Designing a minibinder against a Fulvivirga globin

The target is a globin from Fulvivirga: MDNTLDENLVQKVKDSYGRCLKDGNLIETFYNFFLNSSEEVAAKFADTDFEQQYKLLKHGLNLMILYANQNVVGKAGLTRIQETHNRYHMNIEPYFYDLWRESLIKAVEKHDTKFDEEVKIAWQKLVSFGSDYIIAGY

The starting design is a 66-residue minibinder: MKKKKTAREKELEGFELFDEIVSANNKEFLKMKKKFRKNYKKLKKRFDPAVFKLIYLYIEQRAKKL

Predicted structure:
Amino acid sequence: MDNTLDENLVQKVKDSYGRCLKDGNLIETFYNFFLNSSEEVAAKFADTDFEQQYKLLKHGLNLMILYANQNVVGKAGLTRIQETHNRYHMNIEPYFYDLWRESLIKAVEKHDTKFDEEVKIAWQKLVSFGSDYIIAGY
Amino acid sequence: MKKKKTAREKELEGFELFDEIVSANNKEFLKMKKKFRKNYKKLKKRFDPAVFKLIYLYIEQRAKKL
């Protein structure tokens, strides 16, 4: 349809996300994978309040879902993340997003009882679409 | 302990409200919209200005589609 993400693909991610959140451990599992993916990642989070960080991840995922649907409010929210994560502020280098995406997909696989190849691909496309936007402002 | 909220805590409260509204079905969204508009001034003072703007823009955008 558009040169963006298909509505059915976005709905598949939303349904999978809802199933993962029902299980209750998705976000905690994600950070366990992410912090163990690299010493540099772990160092970035050494003084982090994870109660607050869990809320930020949920917010970021909601923004990415909105952005995937061409929602201007989602784009505005992701632009704020792009600005705070660039080289002049938090300096979150692009390779961190590869680890971030991989860790998130692993967490979804662990918590989504209906996880399959179609769900995996849908998540990969959606989070790449969102993270590529954030990376573009590095 | 702390007696008042930090700027960061106020920002996170706003994100939580935003995310609840985004996740709501249309029926619950309409209830949240009514409550938000009724309490506009209180909510504007309570939240970070940029986050409050994000919330009200989303509400207006979604309401327009209904």
């Amino acid at each position: 349809m558009d040169n963006t993400l298909d509505e059915n693909l976005v709905q598949k991610v939303k349904d999978s996300y809802g199933r993962c959140l029902k299980d209750g451990n998705l976000i905690e599992t994600f950070y366990n994978f992410f912090l163990n993916s690299s010493e540099e990642v772990a160092a970035k989070f050494a003084d982090t309040d994870f109660e607050q960080q869990y809320k930020l991840l949920k917010h970021g995922l909601n923004l990415m879902i909105l952005y995937a649907n061409q929602n201007v409010v989602g784009k505005a929210g992701l632009t704020r993340i792009q600005e705070t994560h660039n080289r002049y502020h938090m300096n979150i280098e692009p390779y961190f997003y590869d680890l971030w995406r991989e860790s998130l997909i692993k967490a979804v696989e662990k918590h989504d009882t209906k996880f399959d190849e179609e769900v995996k691909i849908a998540w990969q496309k959606l989070v790449s679409f969102g993270s590529d936007y954030i990376i573009a402002g590095y | 302990m702390k007696k008042k909220k930090t700027a960061r805590e106020k920002e996170l409260e706003g994100f939580e409200l935003f995310d609840e509204i985004v996740s709501a079905n249309n029926k619950e969204f309409l209830k949240m919209k009514k409550k938000f508009r009724k309490n506009y001034k209180k909510l504007k003072k309570r939240f970070d200005p940029a986050v409050f703007k994000l919330i009200y823009l989303y509400i207006e955008q979604r309401a327009k589609k209904l």

Every structure and every effect on binding described here comes from computation, not from experiment.

What does Phe15→Trp/Phe18→Ile/Gln61→Leu do to the starting binder?

Prediction: The modelled interface deteriorates sharply. Originally, Phe15 and Phe18 in the binder's first helix cover the target's Leu56, His59, Leu63, Leu66 and Val73, while Gln61 in its third helix hydrogen-bonds to the target's Asn71. The variant cannot be placed reliably, and no single replacement can be blamed.

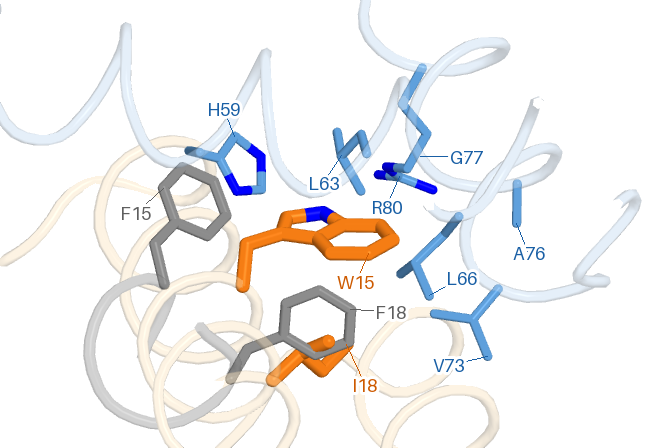
Phe15→Trp/Phe18→Ile near the target's His59, Leu63 and Leu66, with old side chains gray, new ones orange and target residues blue. The close-ups each come from a single predicted structure, whose polar contacts are dashed; the text follows the consensus of the predictions, so the two can differ.

How does Asp19→Asn fare in the first helix?

Prediction: The modelled interface deteriorates. Asp19 hydrogen-bonds to the target's His59 and Asn62. Asparagine keeps the shape but drops the charge, which may matter here, although the variant's placement is too uncertain to tell.

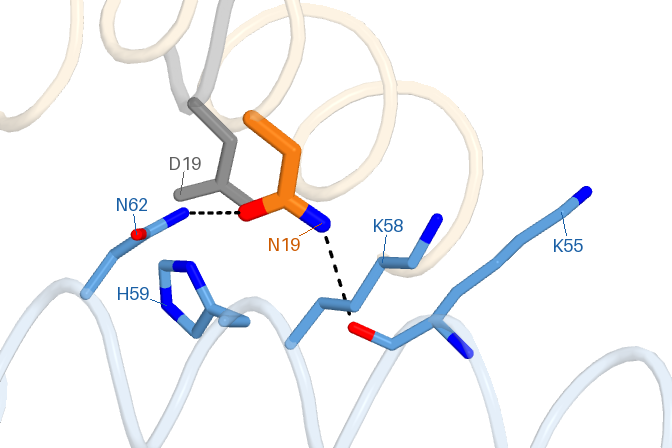
Asp19→Asn with the target's His59 and Asn62.

What about Leu12→Phe, earlier in that helix?

Prediction: This variant's modelled interface deteriorates. Leu12 rests against the target's Gln52 and Leu56. A rigid ring may fit there less well than an aliphatic chain, but no dependable arrangement emerges to confirm it.

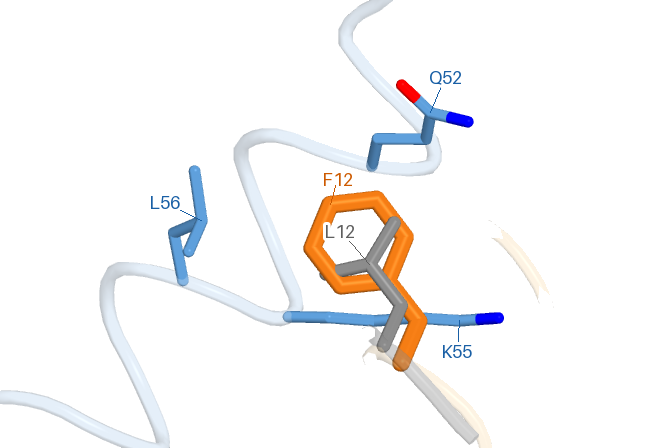
Leu12→Phe with the target's Gln52 and Leu56.

What happens with Arg8→Glu/Glu9→Ser/Leu12→Phe?

Prediction: The modelled interface deteriorates, and its geometry is uncertain. In the starting design, Arg8 lies against the target's Leu56 and Glu9 only grazes its Gln52. Their replacements evidently do not rescue Phe12.

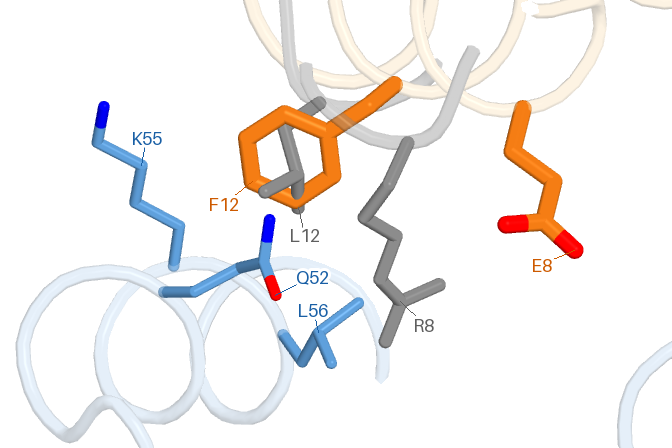
Arg8→Glu/Leu12→Phe with the target's Gln52 and Leu56.

How does the binder respond to Phe15→Val?

Prediction: The modelled interface improves, making this variant the incumbent. Phenylalanine touches the target's Leu56 and His59, whereas valine keeps only His59. The contacts alone do not explain the gain; perhaps a smaller side chain lets the helix settle more comfortably.

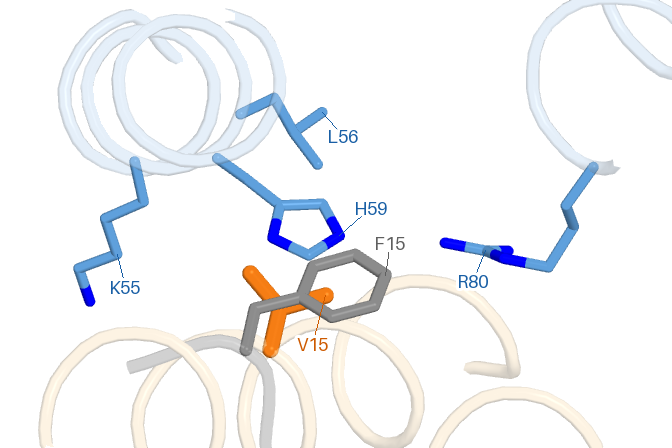
Phe15→Val with the target's Leu56 and His59.

With Val15 in place, what does Glu11→Tyr do?

Prediction: The modelled interface holds about level, so the incumbent stays. Glu11's salt bridge to the target's Arg80 gives way to a tyrosine that merely brushes Leu56, His59 and Arg80. The binder's Ala50 gains contact with Arg80, possibly offsetting the loss.

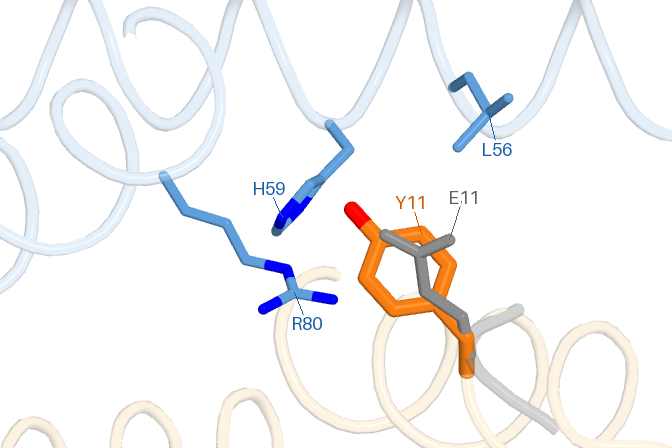
Glu11→Tyr with the target's Leu56, His59 and Arg80.

What follows from Asp19→Val?

Prediction: A large deterioration of the modelled interface, with no trustworthy placement. Valine's side chain cannot make the hydrogen bonds that Asp19 offers the target's His59 and Asn62, a likely reason for the loss.

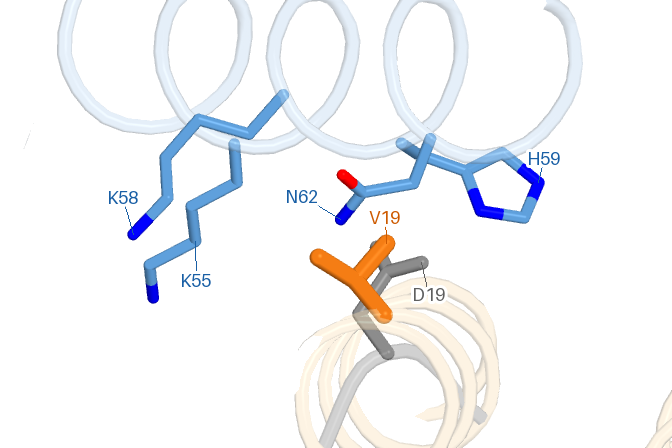
Asp19→Val with the target's His59 and Asn62.

What does Ser23→Glu do, one helical turn along?

Prediction: The modelled interface improves, and the incumbent now carries Val15 and Glu23. Serine hardly reaches the target's Asn62. The longer glutamate lies against that residue, hydrogen-bonds to it and forms a salt bridge with the target's Lys58, so both reach and charge seem useful.

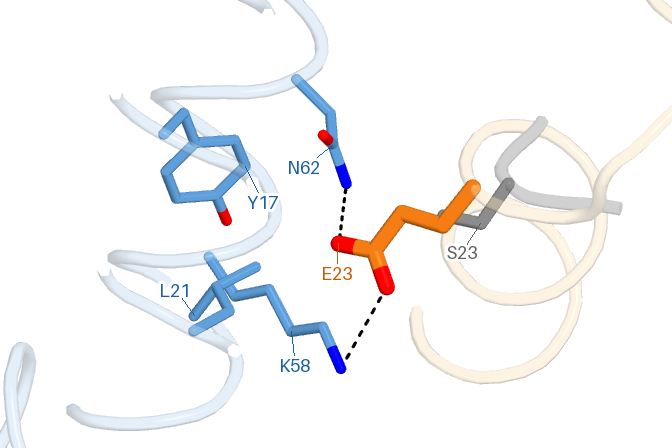
Ser23→Glu with the target's Lys58 and Asn62.

How does Asp19→Asn fare alongside Val15 and Glu23?

Prediction: Here the modelled interface deteriorates severely. The incumbent's Asp19 still hydrogen-bonds to the target's His59 and Asn62, while the variant finds no reliable position. In this setting, the amide is a poor substitute for the acid.

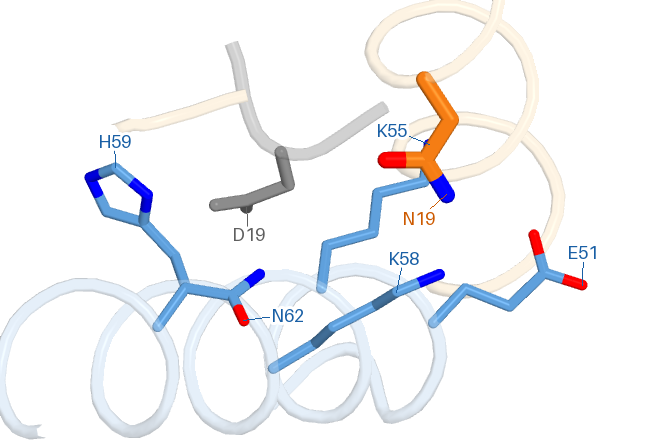
Asp19→Asn, laid onto the earlier design's pose, with the target's Lys58, His59 and Asn62.

What is the effect of Glu23→Phe?

Prediction: The modelled interface deteriorates greatly. The ring meets the target's Tyr17 but gives up the salt bridge to Lys58 and the hydrogen bond to Asn62. Aromatic contact apparently cannot repay those polar interactions.

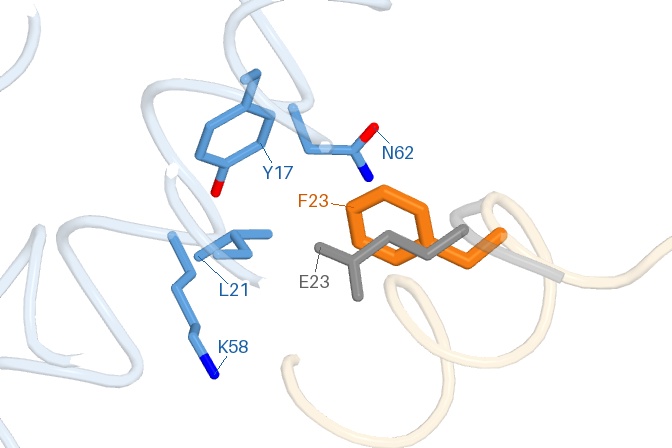
Glu23→Phe with the target's Tyr17, Lys58 and Asn62.

How does Asp19→Asn/Leu54→His/Gln61→Leu turn out?

Prediction: The modelled interface deteriorates steeply, leaving the binder's position unresolved. Besides altering Asp19, the variant puts a polar ring where Leu54 meets the target's Ala76 and Gly77, and removes the amide that bonds to its Asn71. Asn19 alone already causes a large loss in this incumbent, so the other effects are unclear.

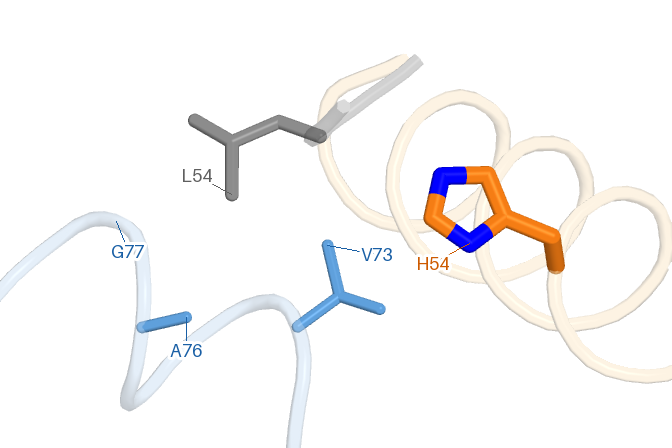
Leu54→His, laid onto the earlier design's pose, with the target's Val73, Ala76 and Gly77.

What does Glu23→Gln change?

Prediction: The modelled interface deteriorates. Glutamine preserves the hydrogen bond to the target's Asn62 but loses the snug contact with it and the salt bridge to Lys58. Since the side chains are similar in size, negative charge probably accounts for part of glutamate's advantage.

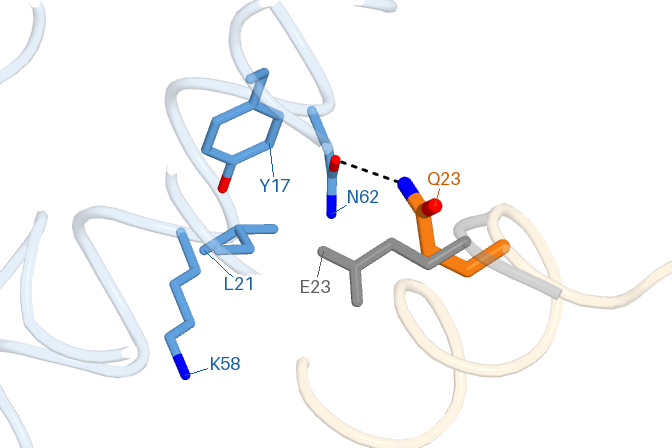
Glu23→Gln with the target's Lys58 and Asn62.

And Gln61→Glu, in the third helix?

Prediction: Little changes in the modelled interface, and the incumbent keeps Gln61. A hydrogen bond to the target's Asn71 is traded for contact with its Val72, suggesting that this particular bond is dispensable.

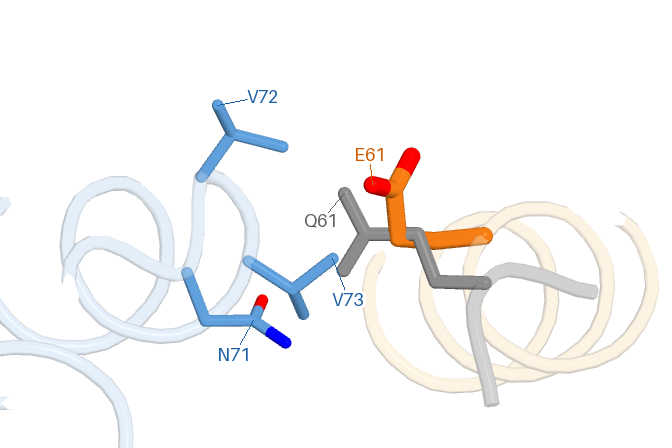
Gln61→Glu with the target's Asn71 and Val72.

What comes of Leu12→Ile/Asp19→Asn/Phe47→Gly?

Prediction: The modelled interface improves, and all three replacements enter the incumbent. Ile12 keeps leucine's contacts with the target's Gln52 and Leu56. Asn19 retains the bond to the target's Asn62, hydrogen-bonds to the backbone of Lys55 and His59, and nestles against Lys58 and His59. Unlike a charged aspartate, its side chain can donate hydrogen bonds as well as accept them. Loop position 47 makes no lasting target contact before or after.

Elsewhere, the binder's Val15 gains the target's Lys55 and Leu56, and Ala50 gains Arg80, while Phe18 loses Leu66. This suggests a small shift in seating. Asn19 alone is unfavorable, so it seems to depend on one or both companions, and no single replacement earns the credit.

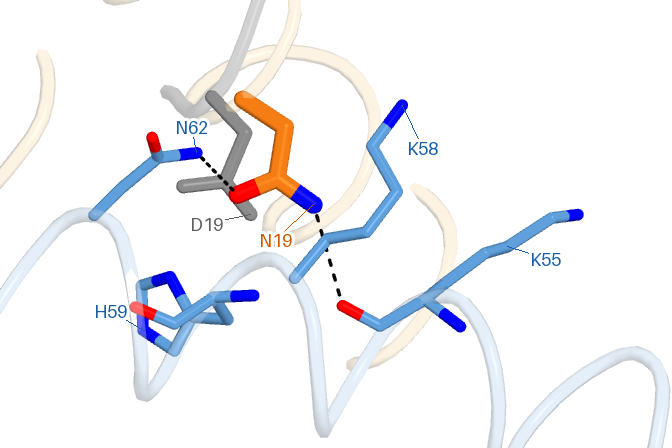
Asp19→Asn with the target's Lys55, Lys58, His59 and Asn62.

What does Asn19→Gln do to this incumbent?

Prediction: The modelled interface deteriorates dramatically. One extra methylene costs the position its hydrogen bonds, leaving only contact with the target's Lys58. The binder's Val15 also loses the target's Lys55 and Leu56, and Glu23 loses its bond to Asn62, though Arg8 gains one to Gln52. The longer side chain may push the helix out of place.

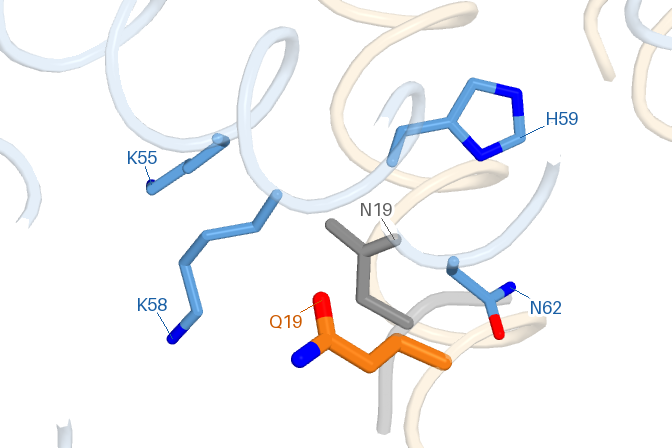
Asn19→Gln with the target's Lys55, Lys58, His59 and Asn62.

How does Arg8→Tyr fare?

Prediction: The modelled interface is essentially unchanged, and Arg8 stays. In the incumbent, arginine only skims the target's Gln52 and Leu56. Tyrosine sits more firmly against Gln52, but this peripheral contact seems to add little.

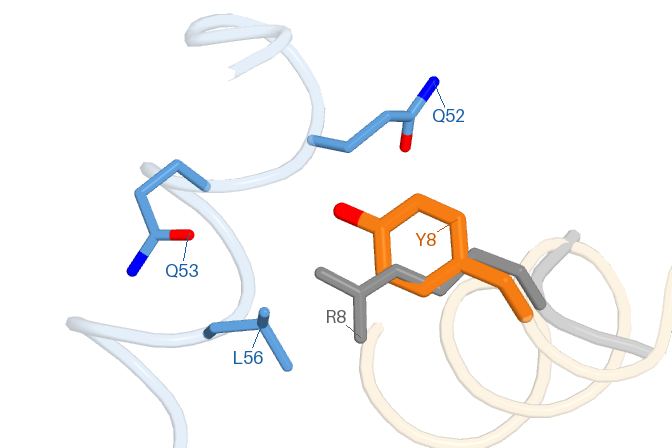
Arg8→Tyr with the target's Gln52 and Leu56.

What results from Glu23→Lys/Asp48→Asn/Leu57→Arg?

Prediction: The modelled interface deteriorates heavily, and no credible complex emerges. The binder's Asp48 and Leu57 have only glancing contact with the target's Arg80 and Val73, respectively. Lysine at 23 would swap attraction to the target's Lys58 for repulsion, making it a plausible but unproven culprit.

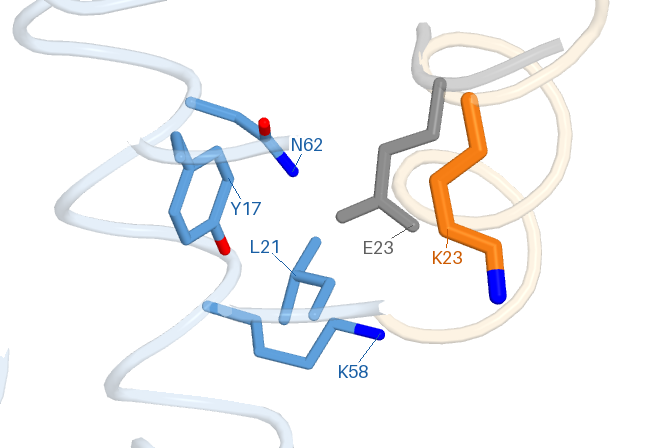
Glu23→Lys, laid onto the earlier design's pose, with the target's Lys58 and Asn62.

What does Leu54→Ile do in the third helix?

Prediction: The modelled interface deteriorates. Leucine spans the target's Val73, Ala76 and Gly77, while isoleucine retains only Val73. Branching closer to the backbone probably keeps it from filling the space over the small alanine and glycine.

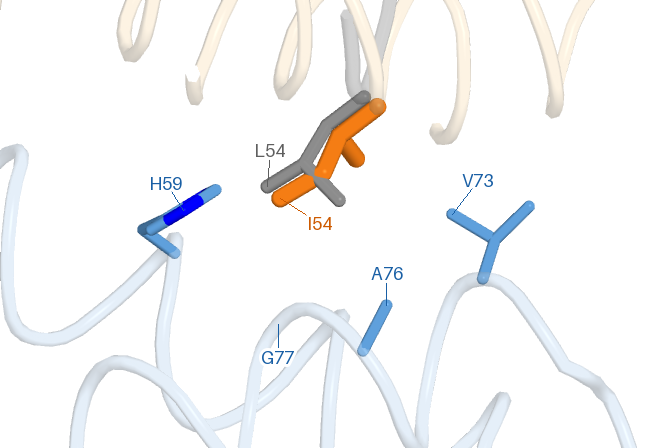
Leu54→Ile with the target's Val73, Ala76 and Gly77.

The best design overall carries Leu12→Ile/Phe15→Val/Asp19→Asn/Ser23→Glu/Phe47→Gly. Its modelled interface is confidently placed and far better than the starting one.

Its sequence is: MKKKKTAREKEIEGVELFNEIVEANNKEFLKMKKKFRKNYKKLKKRGDPAVFKLIYLYIEQRAKKL

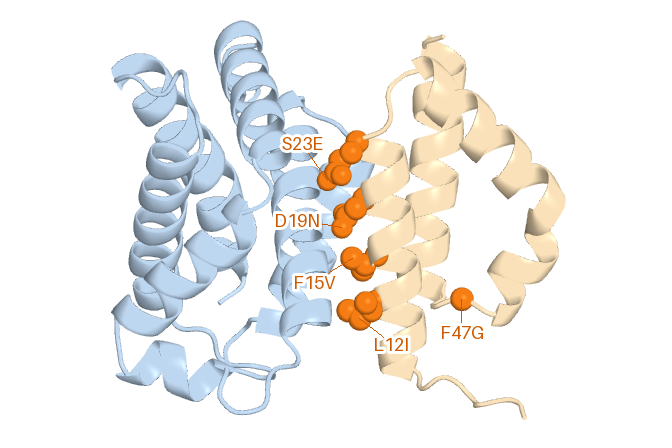
The final complex, with the target pale blue, the binder pale orange and side chains that differ from the start as orange spheres.

For this globin, the predictions favor a first helix with modest aliphatic side chains at 12 and 15, against the target's Gln52, Lys55, Leu56 and His59. Position 19 needs a short hydrogen-bonding side chain near the target's His59 and Asn62: aspartate, or asparagine when accompanied by Ile12 and Gly47. Position 23 favors glutamate, which reaches the target's Lys58 and Asn62. In the third helix, leucine at 54 suits the surface formed by the target's Val73, Ala76 and Gly77.

The binder's Phe18 and Tyr58 add aromatic contact around the target's Val73, and Glu16 pairs with its Lys55, though none is tested alone. Binder positions 8, 11 and 61 tolerate the single replacements tried. The predictions argue against phenylalanine at 12 or 15, valine or glutamine at 19, isoleucine at 54, and giving up the negative charge at 23.